Side-chain changes in a minibinder against a hemerythrin-like protein

The target was a hemerythrin-like domain-containing protein from Rhodospirillales.

Target sequence: MIAIWDTRFSVGNALADAEHRQVISILNEIDVACRVGAPPEVMGKALESLAQSIDAHFAHDTPPRSDHLAIAASARRLLEAWRSGTPNALERRVLVNLARRWIDHMGRQEAAQPSQRMAG

Starting minibinder sequence: SNDADVTIEEALFMFKKHVAKIVGDGELDSIADQVQAALDNGDEEKAIDLFLTGLDKAKAKMRAKGLDKDLAAFKGYFDRADRVLKMKKRKLQ

Predicted structure:
């Protein structure tokens, strides 16, 4: 697996945690599918799901942040490279790097968002 | 990036998640469970033999159900999984 959910990644919000776990699951699926020679349609749908899930996750964080947009843009660039037939678009190093950025995001969101109780 | 890097468990994941689901009958799910049980017991040769049988049955079932588009789309996977399993079996012998 390219990334493993850890309870320490929890940010104390069930919806956010579910969104975080869904992205991890999709990243792991893409890694396995690449290594086993998945059909192009399976790869394309998985990459589209990844990009959509990341976009949806950050759509709820206002105002938008440049670090969040960079992660979303990286996922969109992977999808576009795959659709264009770019050789080696889905090298494992690319997937591992995106997974690390996602893990860093979860760690930053935990540190930055204890303030849900301070909505006033 | 090549067949030597693919594990039996990784090929089995694709089989369970996509191939068995597309065919939609319980026999392929049962075969996948038996492959996993053999791996859990350390019986790699049994796991390989069961999985090779499962790949053949999946292709036959896809043909019988008129799923020629899916069979063509998964040709690369079927060919790679078959090669990997046969290569690993030869190394056991």
């Amino acid at each position: 697996m390219i990334a493993i959910w850890d309870t320490r990644f929890s940010v104390g919000n069930a919806l956010a945690d579910a969104e975080h776990r869904q992205v991890i699951s999709i990243l792991n699926e893409i890694d396995v599918a690449c290594r086993v020679g998945a059909p192009p349609e399976v790869m394309g749908k998985a990459l589209e799901s990844l990009a959509q899930s990341i976009d949806a996750h950050f759509a709820h964080d206002t105002p938008p942040r440049s670090d969040h947009l960079a992660i979303a843009a990286s996922a969109r660039r992977l999808l576009e490279a795959w659709r264009s037939g770019t050789p080696n678009a889905l090298e494992r190093r690319v997937l591992v790097n995106l997974a690390r950025r996602w893990i860093d995001h979860m760690g930053r969101q935990e540190a930055a968002q204890p303030s849900q109780r301070m909505a006033g | 990036s090549n067949d030597a890097d693919v594990t039996i468990e990784e090929a089995l994941f694709m089989f369970k998640k996509h191939v068995a689901k597309i065919v939609g009958d319980g026999e392929l799910d049962s075969i996948a469970d038996q492959v996993q049980a053999a791996l859990d017991n350390g019986d790699e040769e049994k796991a390989i033999d069961l999985f090779l049988t499962g790949l053949d049955k999946a292709k036959a079932k896809m043909r019988a159900k008129g799923l020629d588009k899916d069979l063509a789309a998964f040709k690369g996977y079927f060919d790679r999984a078959d090669r990997v399993l046969k290569m690993k079996k030869r190394k056991l012998q």

All structures and effects described here were computational predictions, and none was confirmed by experiment.

The first mutant, Y77H, was expected to hurt binding severely relative to the starting design, which served as the parent. Tyr77, in helix 4 of the binder, had rested against target Val36, whereas the histidine mutant could not be placed on the target with confidence. Histidine has a smaller, more polar ring, which may have made it a poor partner for the hydrocarbon side chain of valine.

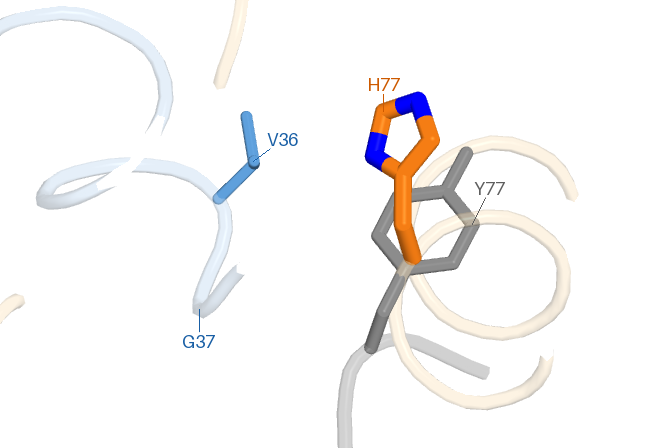
The Y77H change beside target Val36 and Gly37, with the old side chain in gray, the new one in orange and target residues in blue. Each close-up shows one of several predicted models, with close polar atoms joined by dashes; the text counts only contacts that most of the models share.

R80W, one turn further along helix 4, was also expected to hurt. Arg80 had formed a hydrogen bond to the backbone of target Arg35 while lying against target Val36, and no reliable complex emerged with tryptophan in its place. A long, flexible side chain can make both contacts at once, and the rigid indole probably could not follow the same path.

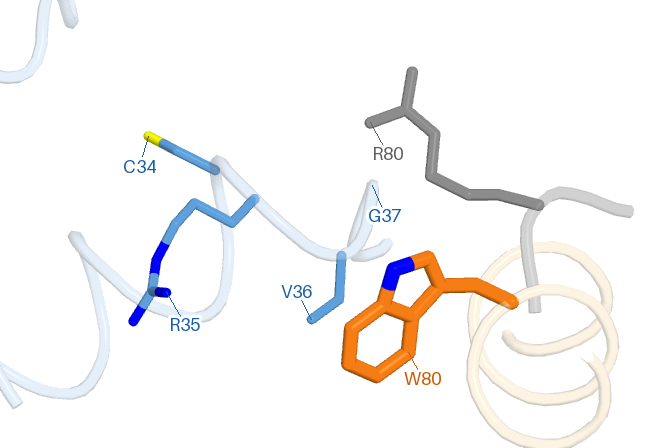
The R80W change, shown with target Cys34, Arg35, Val36 and Gly37.

The mutant F74D carried another helix 4 change, and it was predicted to hurt binding. The ring of Phe74 had sat against Pro39 in a target loop, but the aspartate left the binding mode uncertain. Aromatic rings pair well with proline, so a short, charged group that prefers water was plausibly a poor substitute.

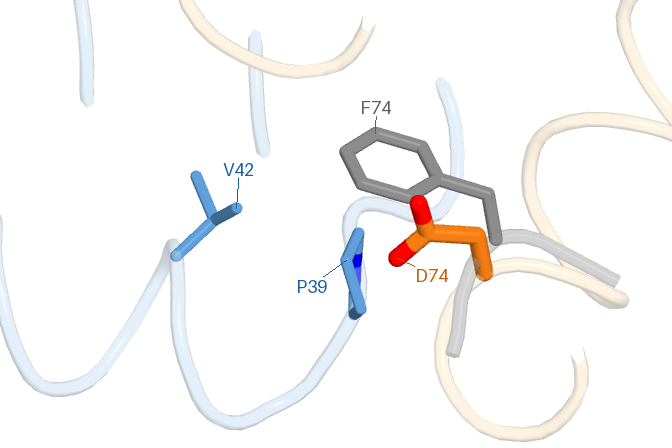
The F74D change next to target Pro39 and Val42.

In helix 1, the charge reversal E10R was expected to hurt. Glu10 had touched target Val32 and formed a salt bridge with target Arg35. The mutant gave no dependable structure to inspect, but the likely cost was that an attraction to Arg35 had become a repulsion between two positive side chains.

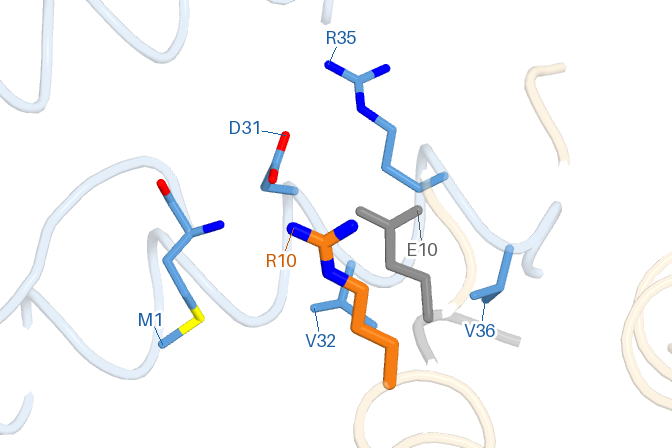
The E10R change among target Met1, Asp31, Val32, Arg35 and Val36.

A second substitution at binder position 74, F74I, was expected to hurt badly. Where the parent had held Phe74 against target Pro39, the mutant had no well-defined placement. Since isoleucine is also hydrophobic, the result suggested that hydrophobicity alone was insufficient here, and that a branched aliphatic group could not stand in for a flat aromatic face.

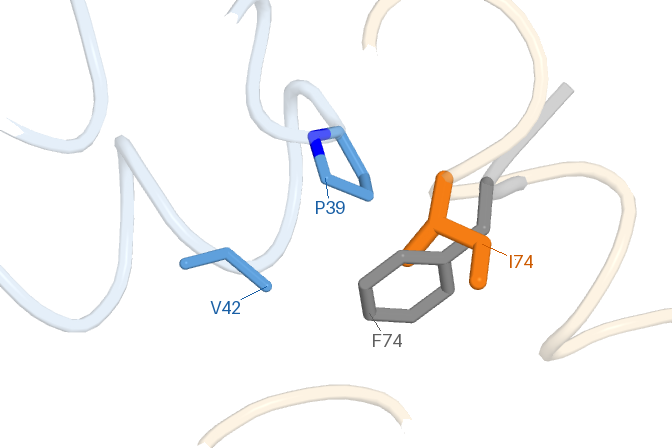
The F74I mutant laid onto the pose of the parent, with target Pro39 and Val42.

Removing a helix 1 side chain through M14G was predicted to hurt. Met14 had covered target Ala33 and Val36, and without it the arrangement of the two chains became uncertain. Glycine offers almost nothing to such a nonpolar patch and also tends to loosen helices, so either effect could have contributed. The starting design remained the parent.

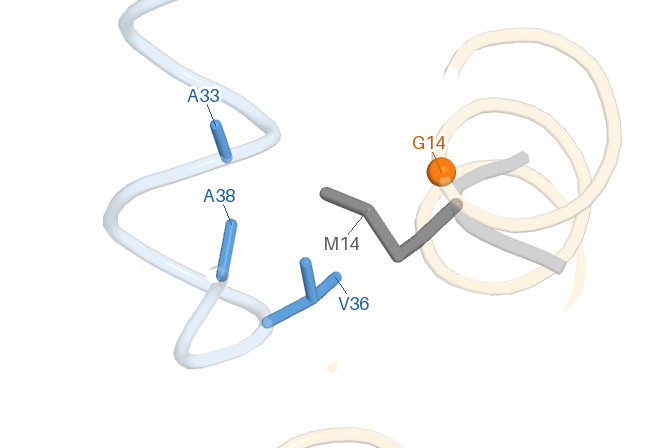
The M14G change opposite target Ala33, Val36 and Ala38.

The next mutant, Y77T, was expected to help, and it became the new parent. Thr77 kept the contact with target Val36 that tyrosine had made and added a hydrogen bond to the backbone of target Gly37. Elsewhere, binder Glu10 gained a hydrogen bond to the backbone of target Met1 and came near the like-charged target Asp31, while binder Phe13 also met Met1. Threonine carries a methyl and a hydroxyl close to its own backbone, a combination that seemed to suit a valine followed by an accessible glycine. The earlier histidine result was therefore more likely a matter of shape and polarity than of a need for a large residue.

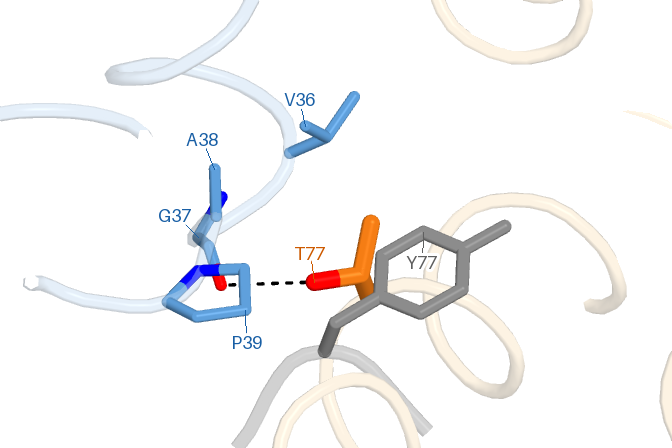
The Y77T change alongside target Val36, Gly37, Ala38 and Pro39.

On this background, the helix 1 change A11F was predicted to help and was carried forward with Y77T. Ala11 had made no consistent contact with the target, but Phe11 reached Val36, probably burying more of its nonpolar surface. The neighbouring binder residues adjusted as well: Glu10 settled against target Arg35, Phe13 against Val32, and Met14 against Val36, as it had in the starting design. Both recently acquired contacts with target Met1 disappeared, as did that between binder Val6 and target Val36, so these appeared dispensable.

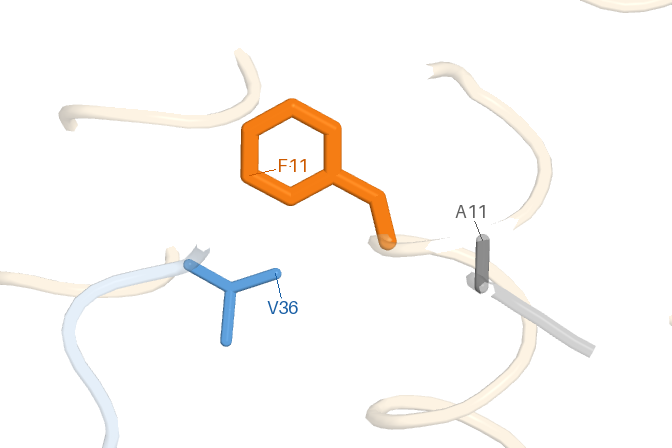
The A11F change and target Val36.

H18F, further along helix 1, was expected to hurt relative to this new parent. Both histidine and phenylalanine lay against target Val42, but in the mutant, binder Thr77 lost touch with target Val36. A more hydrophobic ring thus brought no predicted benefit beside Val42. It may have disturbed the seating of helix 4, although the contacts at position 18 did not themselves explain the result.

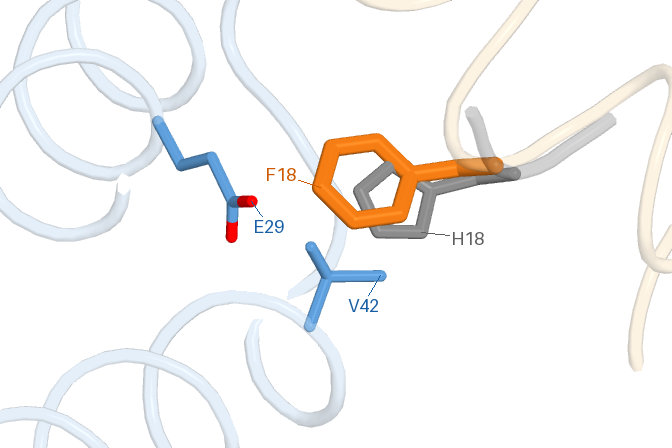
The H18F change with target Glu29 and Val42.

Made together, F13Y and H18N were expected to hurt. Tyr13 retained the contacts of Phe13 with target Glu29 and Val32 and extended to target Met1, while Asn18 stayed against target Val42 as histidine had. Binder Thr77 again parted from target Val36. That loss echoed H18F and hinted that replacing His18 was responsible, but the two helix 1 changes could not be separated.

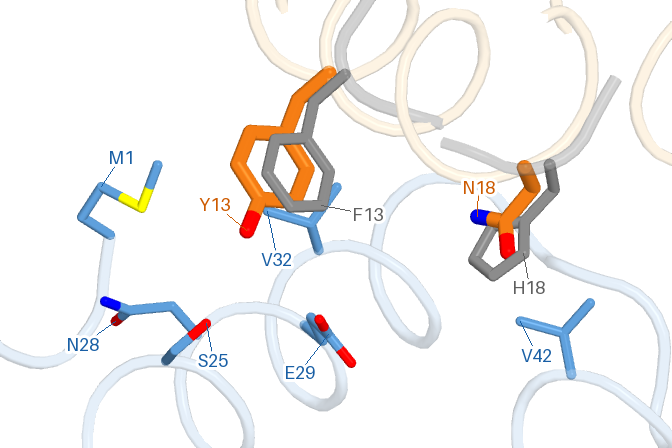
The F13Y and H18N changes, with target residues including Met1, Glu29, Val32 and Val42.

In the loop preceding helix 1, V6W was predicted to hurt greatly. Val6 had nestled against target Arg35, and the tryptophan mutant yielded no trustworthy complex. Arg35 was also engaged by binder Asp5, Glu10 and Arg80, so a bulky ring in this crowded region might have disrupted several interactions at once.

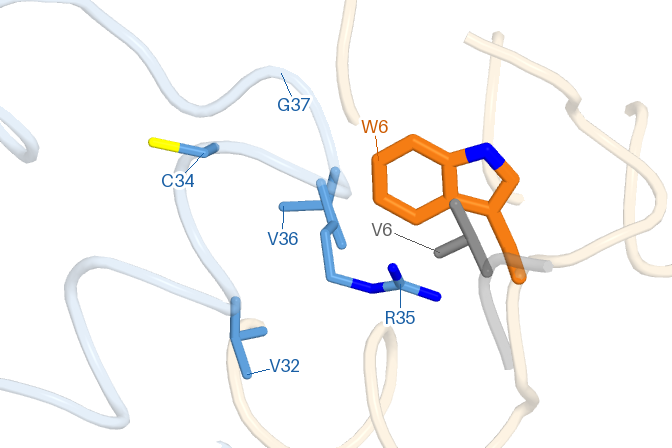
The V6W change near target Val32, Cys34, Arg35, Val36 and Gly37.

Reversing the charge at binder position 80 with R80D was expected to hurt. In the parent, Arg80 donated a hydrogen bond to the backbone of target Arg35, whereas Asp80 made no lasting contact with the target. Binder Phe13 picked up a contact with target Met1, which evidently did not compensate. Aspartate is short and cannot donate to a backbone carbonyl, and together with R80W this suggested that the position needed a donor on a long, flexible side chain.

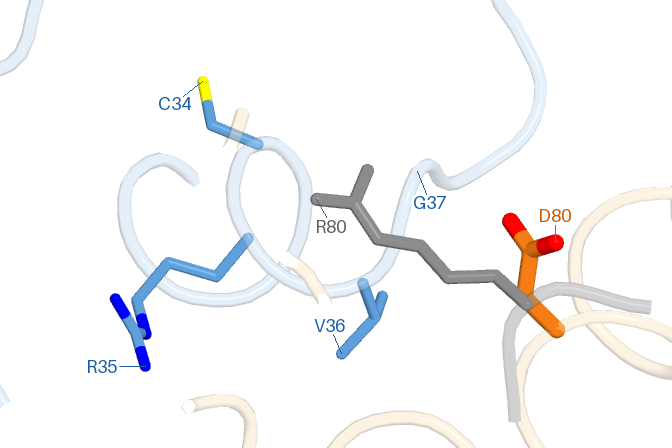
The R80D change beside the target segment from Cys34 to Gly37.

The double mutant combining E10Q with H18F was likewise expected to hurt. Gln10 still touched target Val32 and removed the like-charge pairing with target Asp31, but it gave up both the salt bridge and the close packing that Glu10 had with target Arg35. Phe18 preserved the contact of His18 with target Val42. Losing the salt bridge was a plausible cost, yet H18F had already been unfavorable alone, so the share due to E10Q remained unknown.

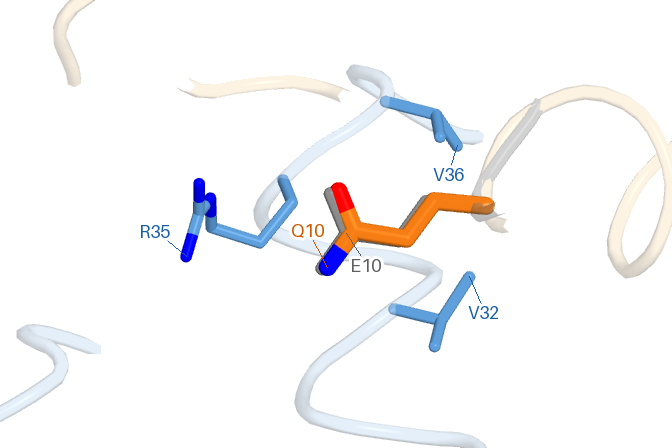
The E10Q change with target Val32, Arg35 and Val36.

Pairing D5E with F74I was predicted to hurt by a wide margin. In the parent, the backbone of the loop residue Asp5 was hydrogen bonded to target Arg35, and Phe74 lay across target Pro39 and Val42. No convincing arrangement was found for the mutant. Because F74I alone had been very damaging in the starting design, it could have accounted for this outcome, and little could be concluded about lengthening the acid at position 5.

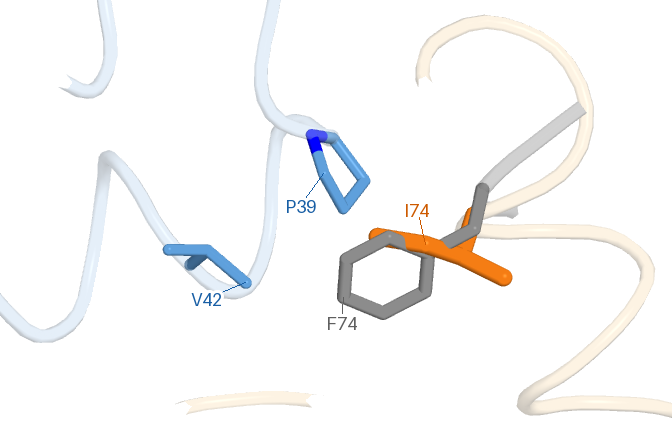
The F74I change in the double mutant, beside target Pro39 and Val42.

Two helix 4 changes, F74W and R80K, were together expected to help, and both passed into the parent. Trp74 spanned target Pro39 and Val42 as phenylalanine had. Lys80 maintained the hydrogen bond to the backbone of target Arg35 and also leaned on target Val36, which Arg80 had no longer done in the preceding parent. Binder Met14 additionally reached target Val32. Each change conserved the chemistry that its position seemed to require, an aromatic face at 74 and a flexible, positively charged donor at 80, but neither was tested alone and the gain could be assigned only to the pair.

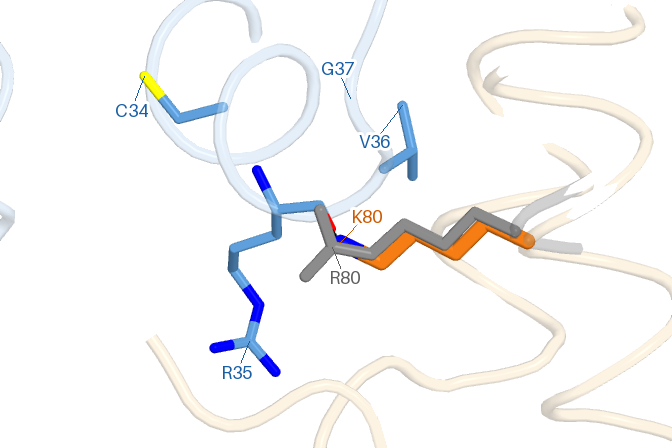
The R80K change, shown with target Cys34, Arg35, Val36 and Gly37.

A mutant bearing E10G and F13R was expected to hurt severely, and it was not retained. Glu10 had lain near target Asp31, against Val32 and Arg35, and in a salt bridge with the latter, whereas Gly10 only grazed target Asn28, Glu29 and Val32. Phe13 had contacted target Glu29 and Val32, while Arg13 lay along Ser25, Ile26 and Glu29 and formed a salt bridge with Glu29. The binder shifted on the target. Its Asp5 gained a backbone-to-backbone hydrogen bond with target Met1, its Thr7 touched the same residue, and its Phe11 reached target Val32. At the same time, binder Asp5 and Lys80 lost their hydrogen bonds with target Arg35, and binder Ala73 left target Pro39. The new contacts apparently could not replace the network around Arg35, although the roles of the two changes were not resolved.

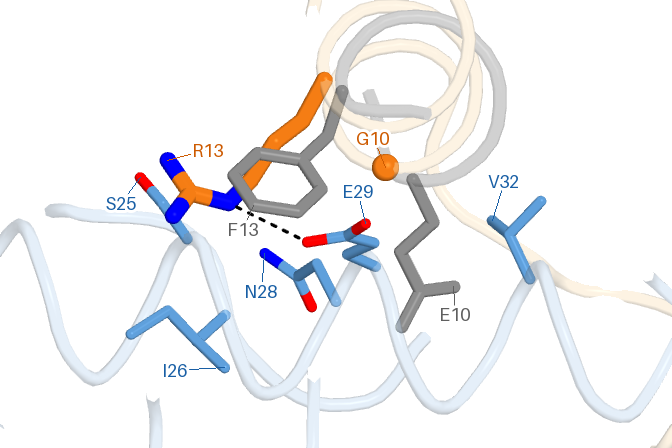
The F13R and E10G changes, with the parent laid onto the new pose beside target Ser25, Ile26, Asn28, Glu29 and Val32.

The best design overall therefore carried A11F, F74W, Y77T and R80K. Its interface was modelled with confidence, and the four changes together were expected to help binding greatly relative to the starting design.

Final minibinder sequence: SNDADVTIEEFLFMFKKHVAKIVGDGELDSIADQVQAALDNGDEEKAIDLFLTGLDKAKAKMRAKGLDKDLAAWKGTFDKADRVLKMKKRKLQ

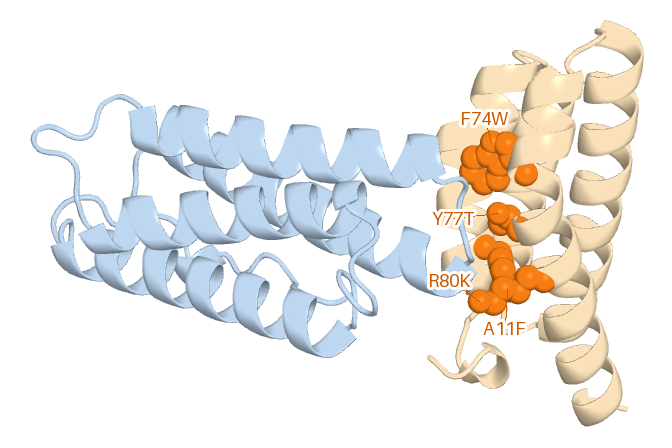
The whole final complex, with the target in pale blue, the binder in pale orange and the side chains that differ from the start as orange spheres.

Taken together, the predictions favored a binder that used helices 1 and 4 to cover the nonpolar target surface formed by Val32, Ala33, Val36, Pro39 and Val42. Target Val36 lay at the heart of the interface, enclosed by binder Phe11, Met14, Thr77 and Lys80. Substantial hydrophobic side chains were preferred at binder positions 11 and 14, and an aromatic ring at 74, which joined Ala73 against target Pro39. Position 77 was best served by threonine, which could both touch target Val36 and hydrogen bond to the backbone of Gly37.

Around this patch, the predictions favored a firm hold on target Arg35, provided by the backbone of binder Asp5, a compact residue at 6, a glutamate at 10 and a long, flexible hydrogen bond donor at 80. Target Glu29 offered another polar anchor in the final model, where it contacted binder Phe13, formed a salt bridge with Lys17 and made a hydrogen bond with His18, which may be one reason histidine was preferred there. The changes to avoid in the binder were great bulk at 6, a positive charge at 10, glycine at 14, phenylalanine at 18, an acidic or branched aliphatic residue at 74, histidine at 77, and a rigid ring or short acid at 80.